# A helical minibinder against an Alkalibacillus HPr domain-containing protein

The starting design was an 86-residue minibinder that laid its second and third helices against a largely helical surface of an HPr domain-containing protein from Alkalibacillus. All structures and binding changes described here were computed, not measured, and reflect how a predictive model judged each variant's interface.

Target sequence: MKEIYTETIQLENQLTMYEILSLHEYSQTVDGDFYFITEHGVVAPRNLPKLVSTFLTLDETSELKVVIEGYDVNQIFTDIKECIKEEEAEKVALV

Starting binder sequence: GEEMSEEEIIDEIEKIADDAFDEIEKKADKNPDNEKVKEILELLKEFKDEVKEIKDNRPNYSKEKLENFKKNFKELIDWLMKEAKS

In silico complex, binder last:
């Protein structure tokens, strides 16, 4: 049974190119679909040029809304956060 | 001099895309059956279009944001050029 899941990610820093590529590559292999709603509009991660231009021009503190469709939407959301290196947010919380 | 204007930084970003496109276009001409090279050429064309949109339609960006864009964009382009060689 496919579900639709929407969640907000608060960006703490501008994404690096490696994080953007990680999102793009993950979108190619995931069993599901996702896209981002940003202040610059809607972007699908399979569109690498648009993904790059969108994320590199966002404010570093922007809220990012992700819409996910799939069978294991919670796992997909976890994987998306891993691409964005949620580890830096955890490091700030531990310090 | 050493400090570039916002317009000069954007022009450098545009040049990175243009130079990469030109190099891969020549490679595609010499290797017309190579699907990977064709795919990278199409990506580079789309990147040129996105950079032109940033130049033409986006409000002023700070020099810091443009320098970070240039750095990250060059890393991506370098990666694509390496993929075209494999």
């Amino acid at each position: 049974m496919k579900e639709i899941y929407t969640e907000t990610i608060q960006l703490e820093n501008q994404l690096t190119m490696y994080e953007i590529l990680s999102l793009h590559e993950y979108s190619q292999t995931v069993d599901g679909d996702f896209y981002f709603i940003t202040e610059h509009g809607v972007v699908a991660p399979r569109n690498l040029p648009k993904l790059v231009s969108t994320f590199l021009t966002l404010d570093e503190t922007s809220e990012l809304k992700v819409v996910i469709e799939g069978y294991d939407v919670n796992q997909i959301f976890t994987d998306i956060k891993e691409c964005i290196k949620e580890e830096e947010a955890e490091k700030v919380a531990l310090v | 001099g050493e400090e570039m204007s916002e317009e000069e930084i954007i022009d450098e970003i545009e040049k990175i895309a243009d130079d990469a496109f030109d190099e891969i276009e020549k490679k595609a001409d010499k290797n017309p059956d190579n699907e990977k090279v064709k795919e990278i050429l199409e990506l580079l064309k789309e990147f040129k279009d996105e950079v032109k949109e940033i130049k033409d339609n986006r409000p002023n960006y700070s020099k810091e944001k443009l320098e970070n864009f240039k750095k990250n964009f060059k890393e991506l382009i370098d990666w694509l050029m390496k993929e075209a060689k494999s």

On binder helix 2, L43 and E46 rested against target P49, while F47 covered the nonpolar patch formed by target L48, P49 and V52. Binder E50 lay across target P49, K50 and S53, making a salt bridge to the lysine and a hydrogen bond to the serine. In the following loop, Y61 leaned on target T57.

On binder helix 3, K65 hydrogen-bonded to the target backbone at T57 and L58 and paired with target D59. Binder F69 covered target L56 and T57, and N72 sat against target M17 and L56, hydrogen-bonding to the methionine's backbone. Further along, L76 met target M17, L21 and V52, and W79 lay on target L21.

Each variant was made from, and compared with, the best design up to that point, called the baseline. All mutations were in the binder.

## N68Q

The N68Q variant was predicted to be detrimental. N68, on helix 3, had only grazed target Q14, yet with glutamine in its place the binder could not be positioned reliably. The mutation kept the amide and added one methylene, so side-chain length may have mattered, but so faint a contact did not explain the loss.

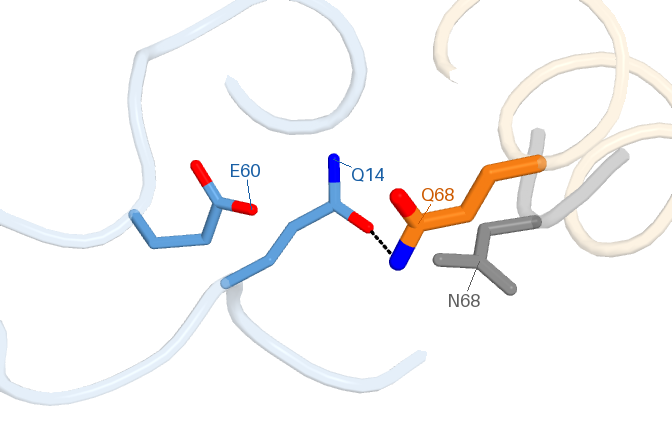
N68Q beside target Q14 and E60, with the old side chain in gray, the new one in orange and target residues in blue. Dashes in these pictures mark polar contacts in a single prediction; the text follows the consensus of the predictions, so the two can differ.

## F47R and E50Q

Together, F47R and E50Q greatly destabilized the modelled complex, leaving no trustworthy binding arrangement. Both positions lay on helix 2. Arginine put a charge where phenylalanine had covered target L48, P49 and V52, while glutamine removed the charge that had paired with target K50. Either change could have been costly, and this variant did not separate them.

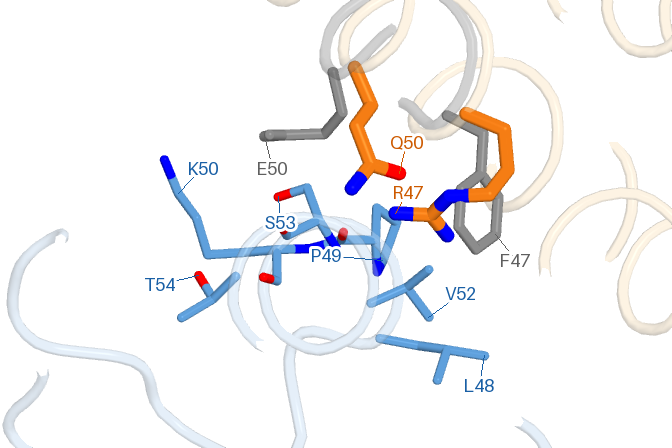
F47R and E50Q laid onto the earlier design's pose, with target L48, P49, K50, V52, S53 and T54.

## Y61D

When Y61D was put into the binder, predicted affinity fell. The loop tyrosine had rested on target T57, and the aspartate variant had no dependable placement. A short, charged side chain was probably a poor substitute for a broad ring against the threonine.

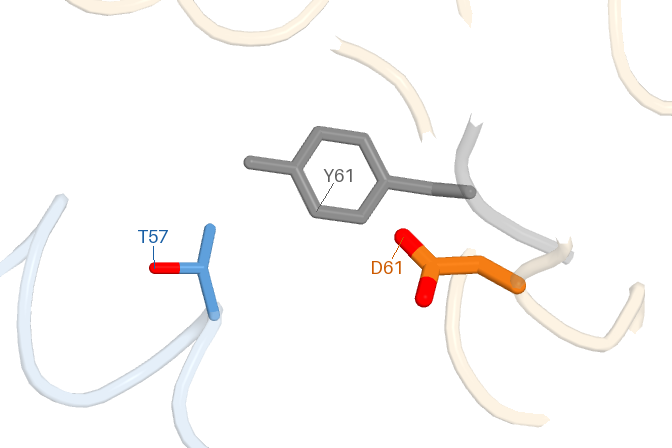
Y61D next to target T57.

## F47W

The computed verdict on F47W was unfavorable. Phenylalanine had fitted against target L48, P49 and V52, whereas with tryptophan the binder's position became uncertain. Since the side chain remained aromatic, the result suggested that this patch was sensitive to size and shape as well as to nonpolar character.

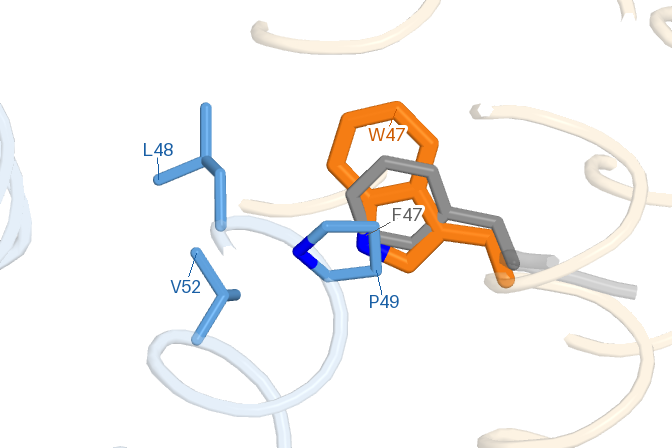
F47W with target L48, P49 and V52.

## R58L

R58L left the predicted stability of the complex about the same and was not retained. The arginine, on helix 2, had brushed target H40 and T57, and the leucine made no persistent contact. Elsewhere, binder F69 gained contact with target S53, while binder K65 lost its hydrogen bond to the backbone of target T57. These shifts may have offset each other, and the arginine appeared dispensable.

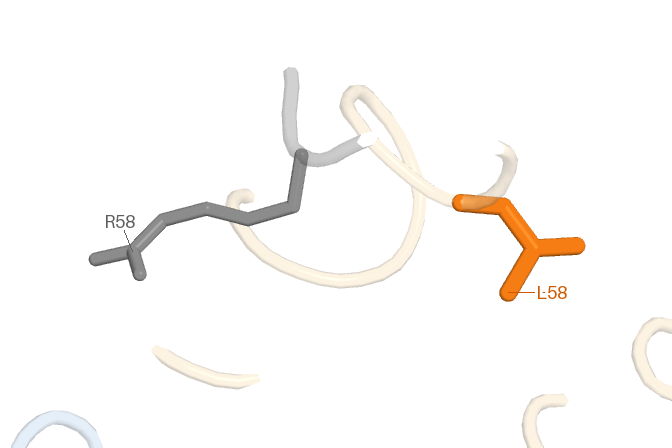
R58L, with the old binder laid onto the new pose and no target residue near enough to be drawn.

## E75Q

With E75Q in the binder, predicted affinity held, and the baseline stayed as it was. The glutamate on helix 3 had skimmed target M17 and Y18, and the glutamine settled more closely on M17. Neither the closer contact nor the removal of charge brought an evident net benefit.

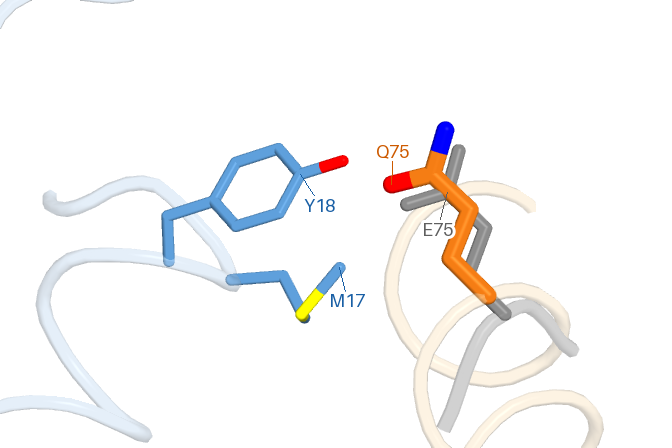
E75Q near target M17 and Y18.

## E50I

The E50I variant was predicted to be severely detrimental and could not be placed on the target with confidence. Isoleucine might have offered nonpolar surface to target P49, but it could reproduce neither the salt bridge to target K50 nor the hydrogen bond to target S53. This pointed to a need for the carboxylate, a reading consistent with the earlier variant containing E50Q.

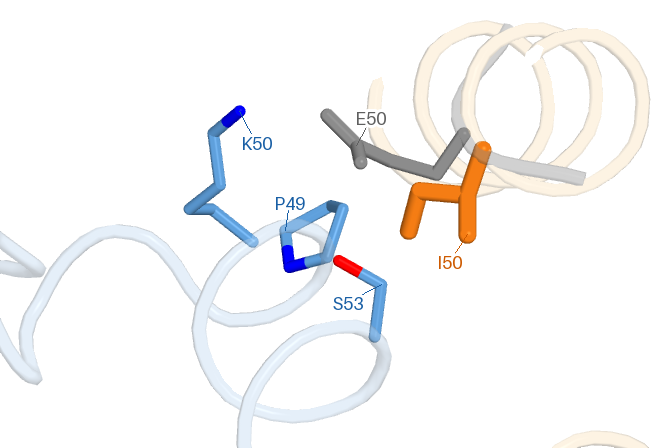
E50I laid onto the earlier design's pose, with target P49, K50 and S53.

## W79I

W79I stabilized the modelled complex and became the baseline. The tryptophan, late in helix 3, had lain on target L21, whereas the isoleucine met L94 in the target's C-terminal tail. One nonpolar contact thus replaced another, and the smaller, branched side chain may have let the tail sit more comfortably against the helix.

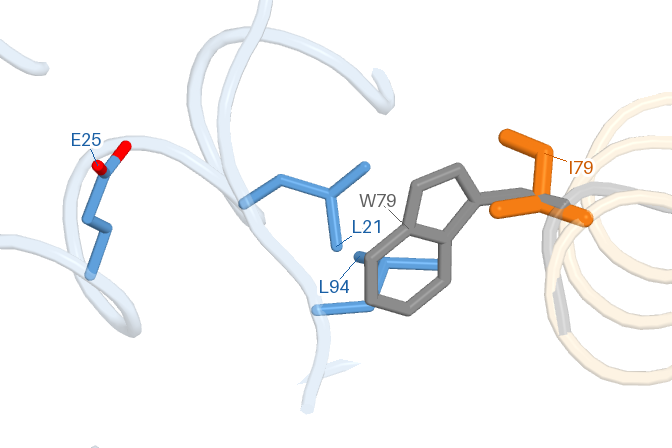
W79I with target L21, E25 and L94.

## N72G

When N72G was added, predicted affinity rose, and the mutation was carried forward with W79I. The asparagine had pressed against target M17 and L56, which the glycine scarcely reached. The gains appeared elsewhere: binder L43 met target L48, binder K65 lay against target D59, and binder N68 hydrogen-bonded to the backbone of target L56, although binder L76 lost touch with target V52. Glycine usually costs a helix some stability, but here removing a side chain may have let the surrounding surfaces fit better.

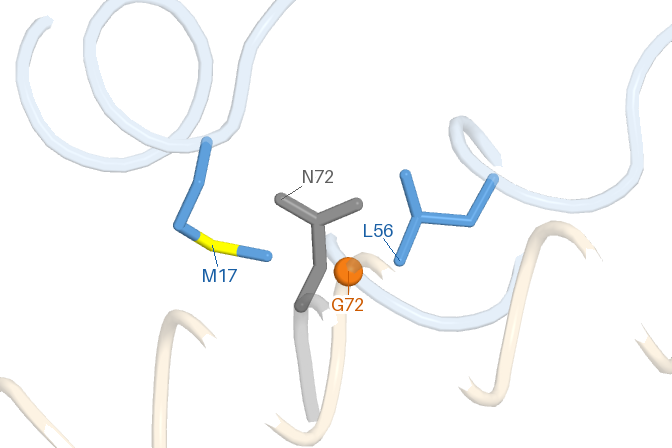
N72G opposite target M17 and L56.

## L76G

The prediction for L76G was unfavorable. The leucine, one turn further along helix 3, had rested on target M17, and glycine kept only a trace of that contact. Binder I79 picked up target L21, but binder K65 no longer lay against target D59, and binder N68 lost its hydrogen bonds to target Q14 and the L56 backbone. The leucine's bulk apparently helped to seat the helix.

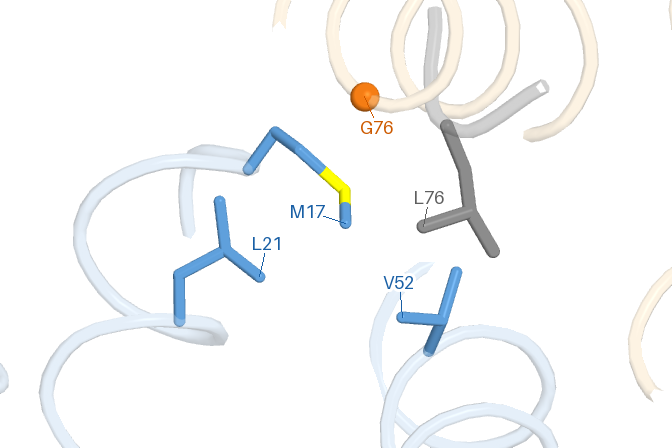
L76G with target M17, L21 and V52.

## I54S and N68E

The pairing of I54S and N68E strongly destabilized the predicted complex, and no reliable arrangement emerged. I54, on helix 2, had made only glancing contact with target S53, while N68 had hydrogen-bonded to target Q14 and the backbone of target L56. Glutamate cannot donate a hydrogen bond as asparagine does, and it shares the extra length of the glutamine tried earlier. Serine could also have weakened the binder's own packing, so neither mutation could be blamed alone.

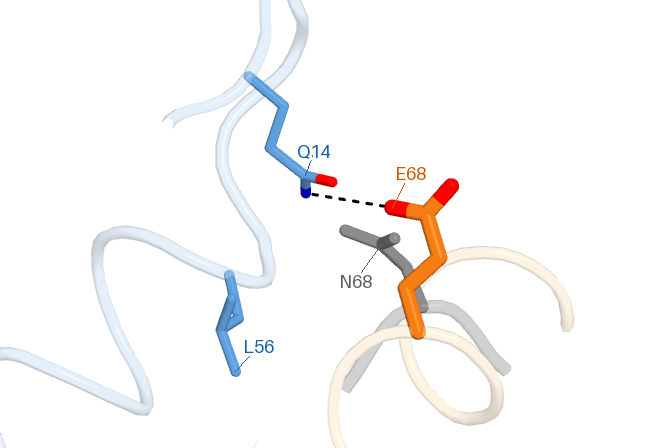
N68E beside target Q14 and L56.

## E75K

On introducing E75K, expected affinity held steady, and the mutation was not kept. Lysine lay against target M17, which glutamate had only brushed. With negative, neutral and positive side chains faring alike, charge seemed to matter little at this position.

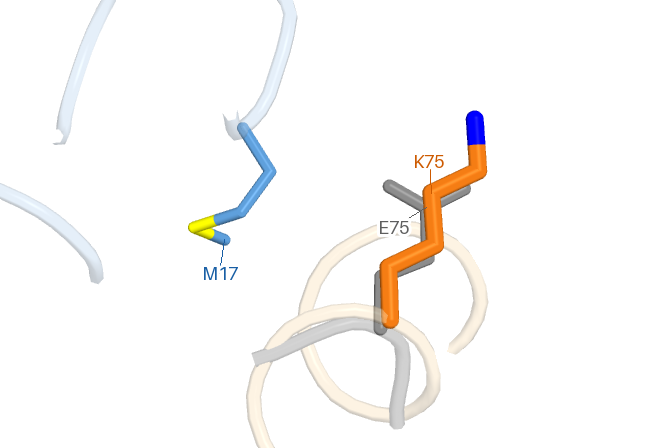
E75K next to target M17.

## L43S and E75A

The variant carrying L43S and E75A was computed to be highly detrimental, with no convincing placement on the target. L43, on helix 2, had covered target L48 and P49, a role for which a small polar serine was poorly suited. E75 had hardly touched target M17 and had tolerated other replacements. L43S was therefore the likelier cause, although it was not tested alone.

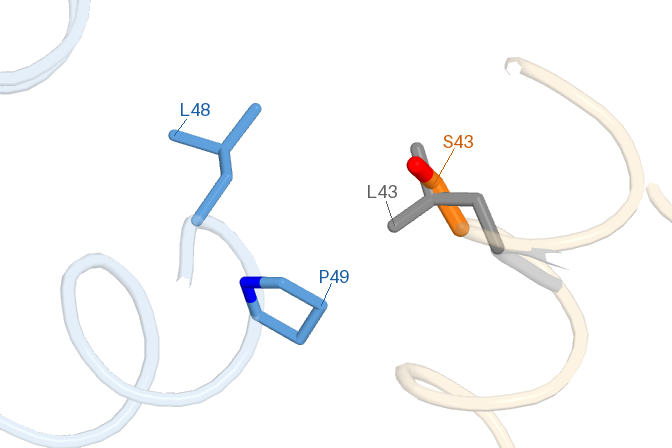
L43S with target L48 and P49.

## K27I and L80M

K27I and L80M together stabilized the modelled complex, and both entered the baseline. Position 27, on helix 1, had no lasting target contact before or after. On helix 3, L80 had likewise made none, but methionine reached target L94, joining binder I79. Its longer, flexible side chain offered a plausible explanation, though an effect of K27I on the binder's fold could not be excluded.

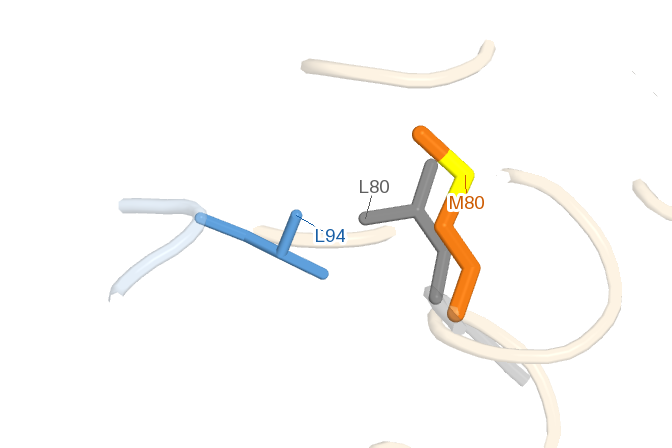
L80M against target L94.

## E64K

When E64K was put into the binder, predicted affinity stayed about level, and the baseline was retained. The glutamate, early in helix 3, had sat near the like charge of target E60, and lysine turned that encounter into a salt bridge. However, binder N68 lost its hydrogen bonds to target Q14 and the L56 backbone, and binder E83 lost contact with target L94. Those losses may have cancelled the electrostatic gain.

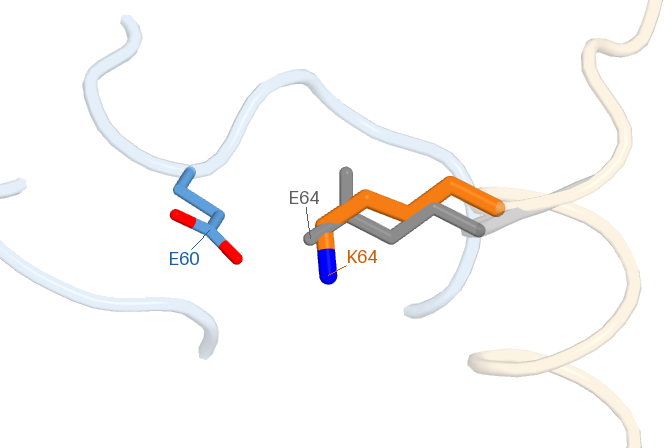
E64K facing target E60.

## G72D

The G72D variant was predicted to be severely detrimental. Aspartate pressed on target M17, where glycine had only skimmed M17 and L56. Binder E46 gained contact with target P49 and binder E64 was no longer close to target E60, but binder L43 parted from target L48 and binder Y61 from target H40. As with the original asparagine, a side chain here probably hindered the fit, and a charge beside nonpolar residues may have added to the cost.

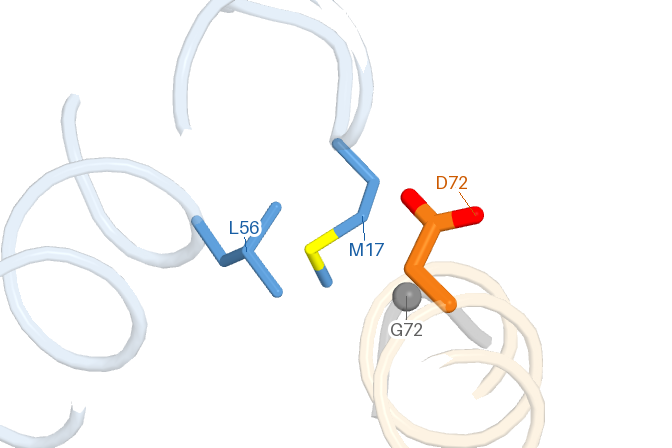
G72D with target M17 and L56.

## The final design

The best design carried K27I, N72G, W79I and L80M. It was predicted to bind far better than the starting design, and its interface was modelled with confidence.

Final binder sequence: GEEMSEEEIIDEIEKIADDAFDEIEKIADKNPDNEKVKEILELLKEFKDEVKEIKDNRPNYSKEKLENFKKGFKELIDIMMKEAKS

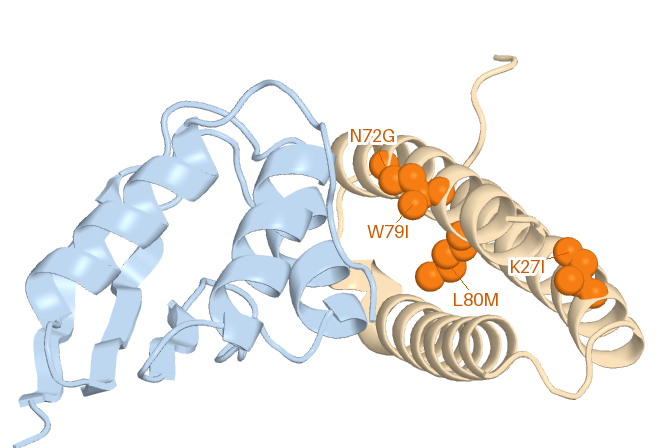
The whole final complex, with the target in pale blue, the binder in pale orange and side chains that differ from the start as orange spheres.

## What this target wants from a binder

On helix 2, the predictions favored nonpolar cover for target L48, P49 and V52, supplied by binder L43 and F47, beside a glutamate at position 50 that engaged target K50 and S53. In the final complex, binder E53 also paired with target K50, and binder E39 touched target V95. In the loop, the aromatic Y61, lying on target H40 and T57, was preferred to aspartate.

On helix 3, they favored asparagine at 68 for hydrogen bonds to target Q14 and the L56 backbone, glycine at 72 opposite target M17 and L56, and leucine at 76 against target M17 and L21. Binder K65 and F69, never varied, covered target T57, S53 and L56. Medium-sized nonpolar side chains suited target L94, with firmer evidence for I79 than for M80.

The predictions argued against enlarging F47, lengthening N68, removing the charge of E50, stripping the side chain from L76 or placing an acid at 72, and probably against a small polar residue at 43. The changes tried at 58 and 64, and the single changes at 75, made little difference, even when one added a salt bridge.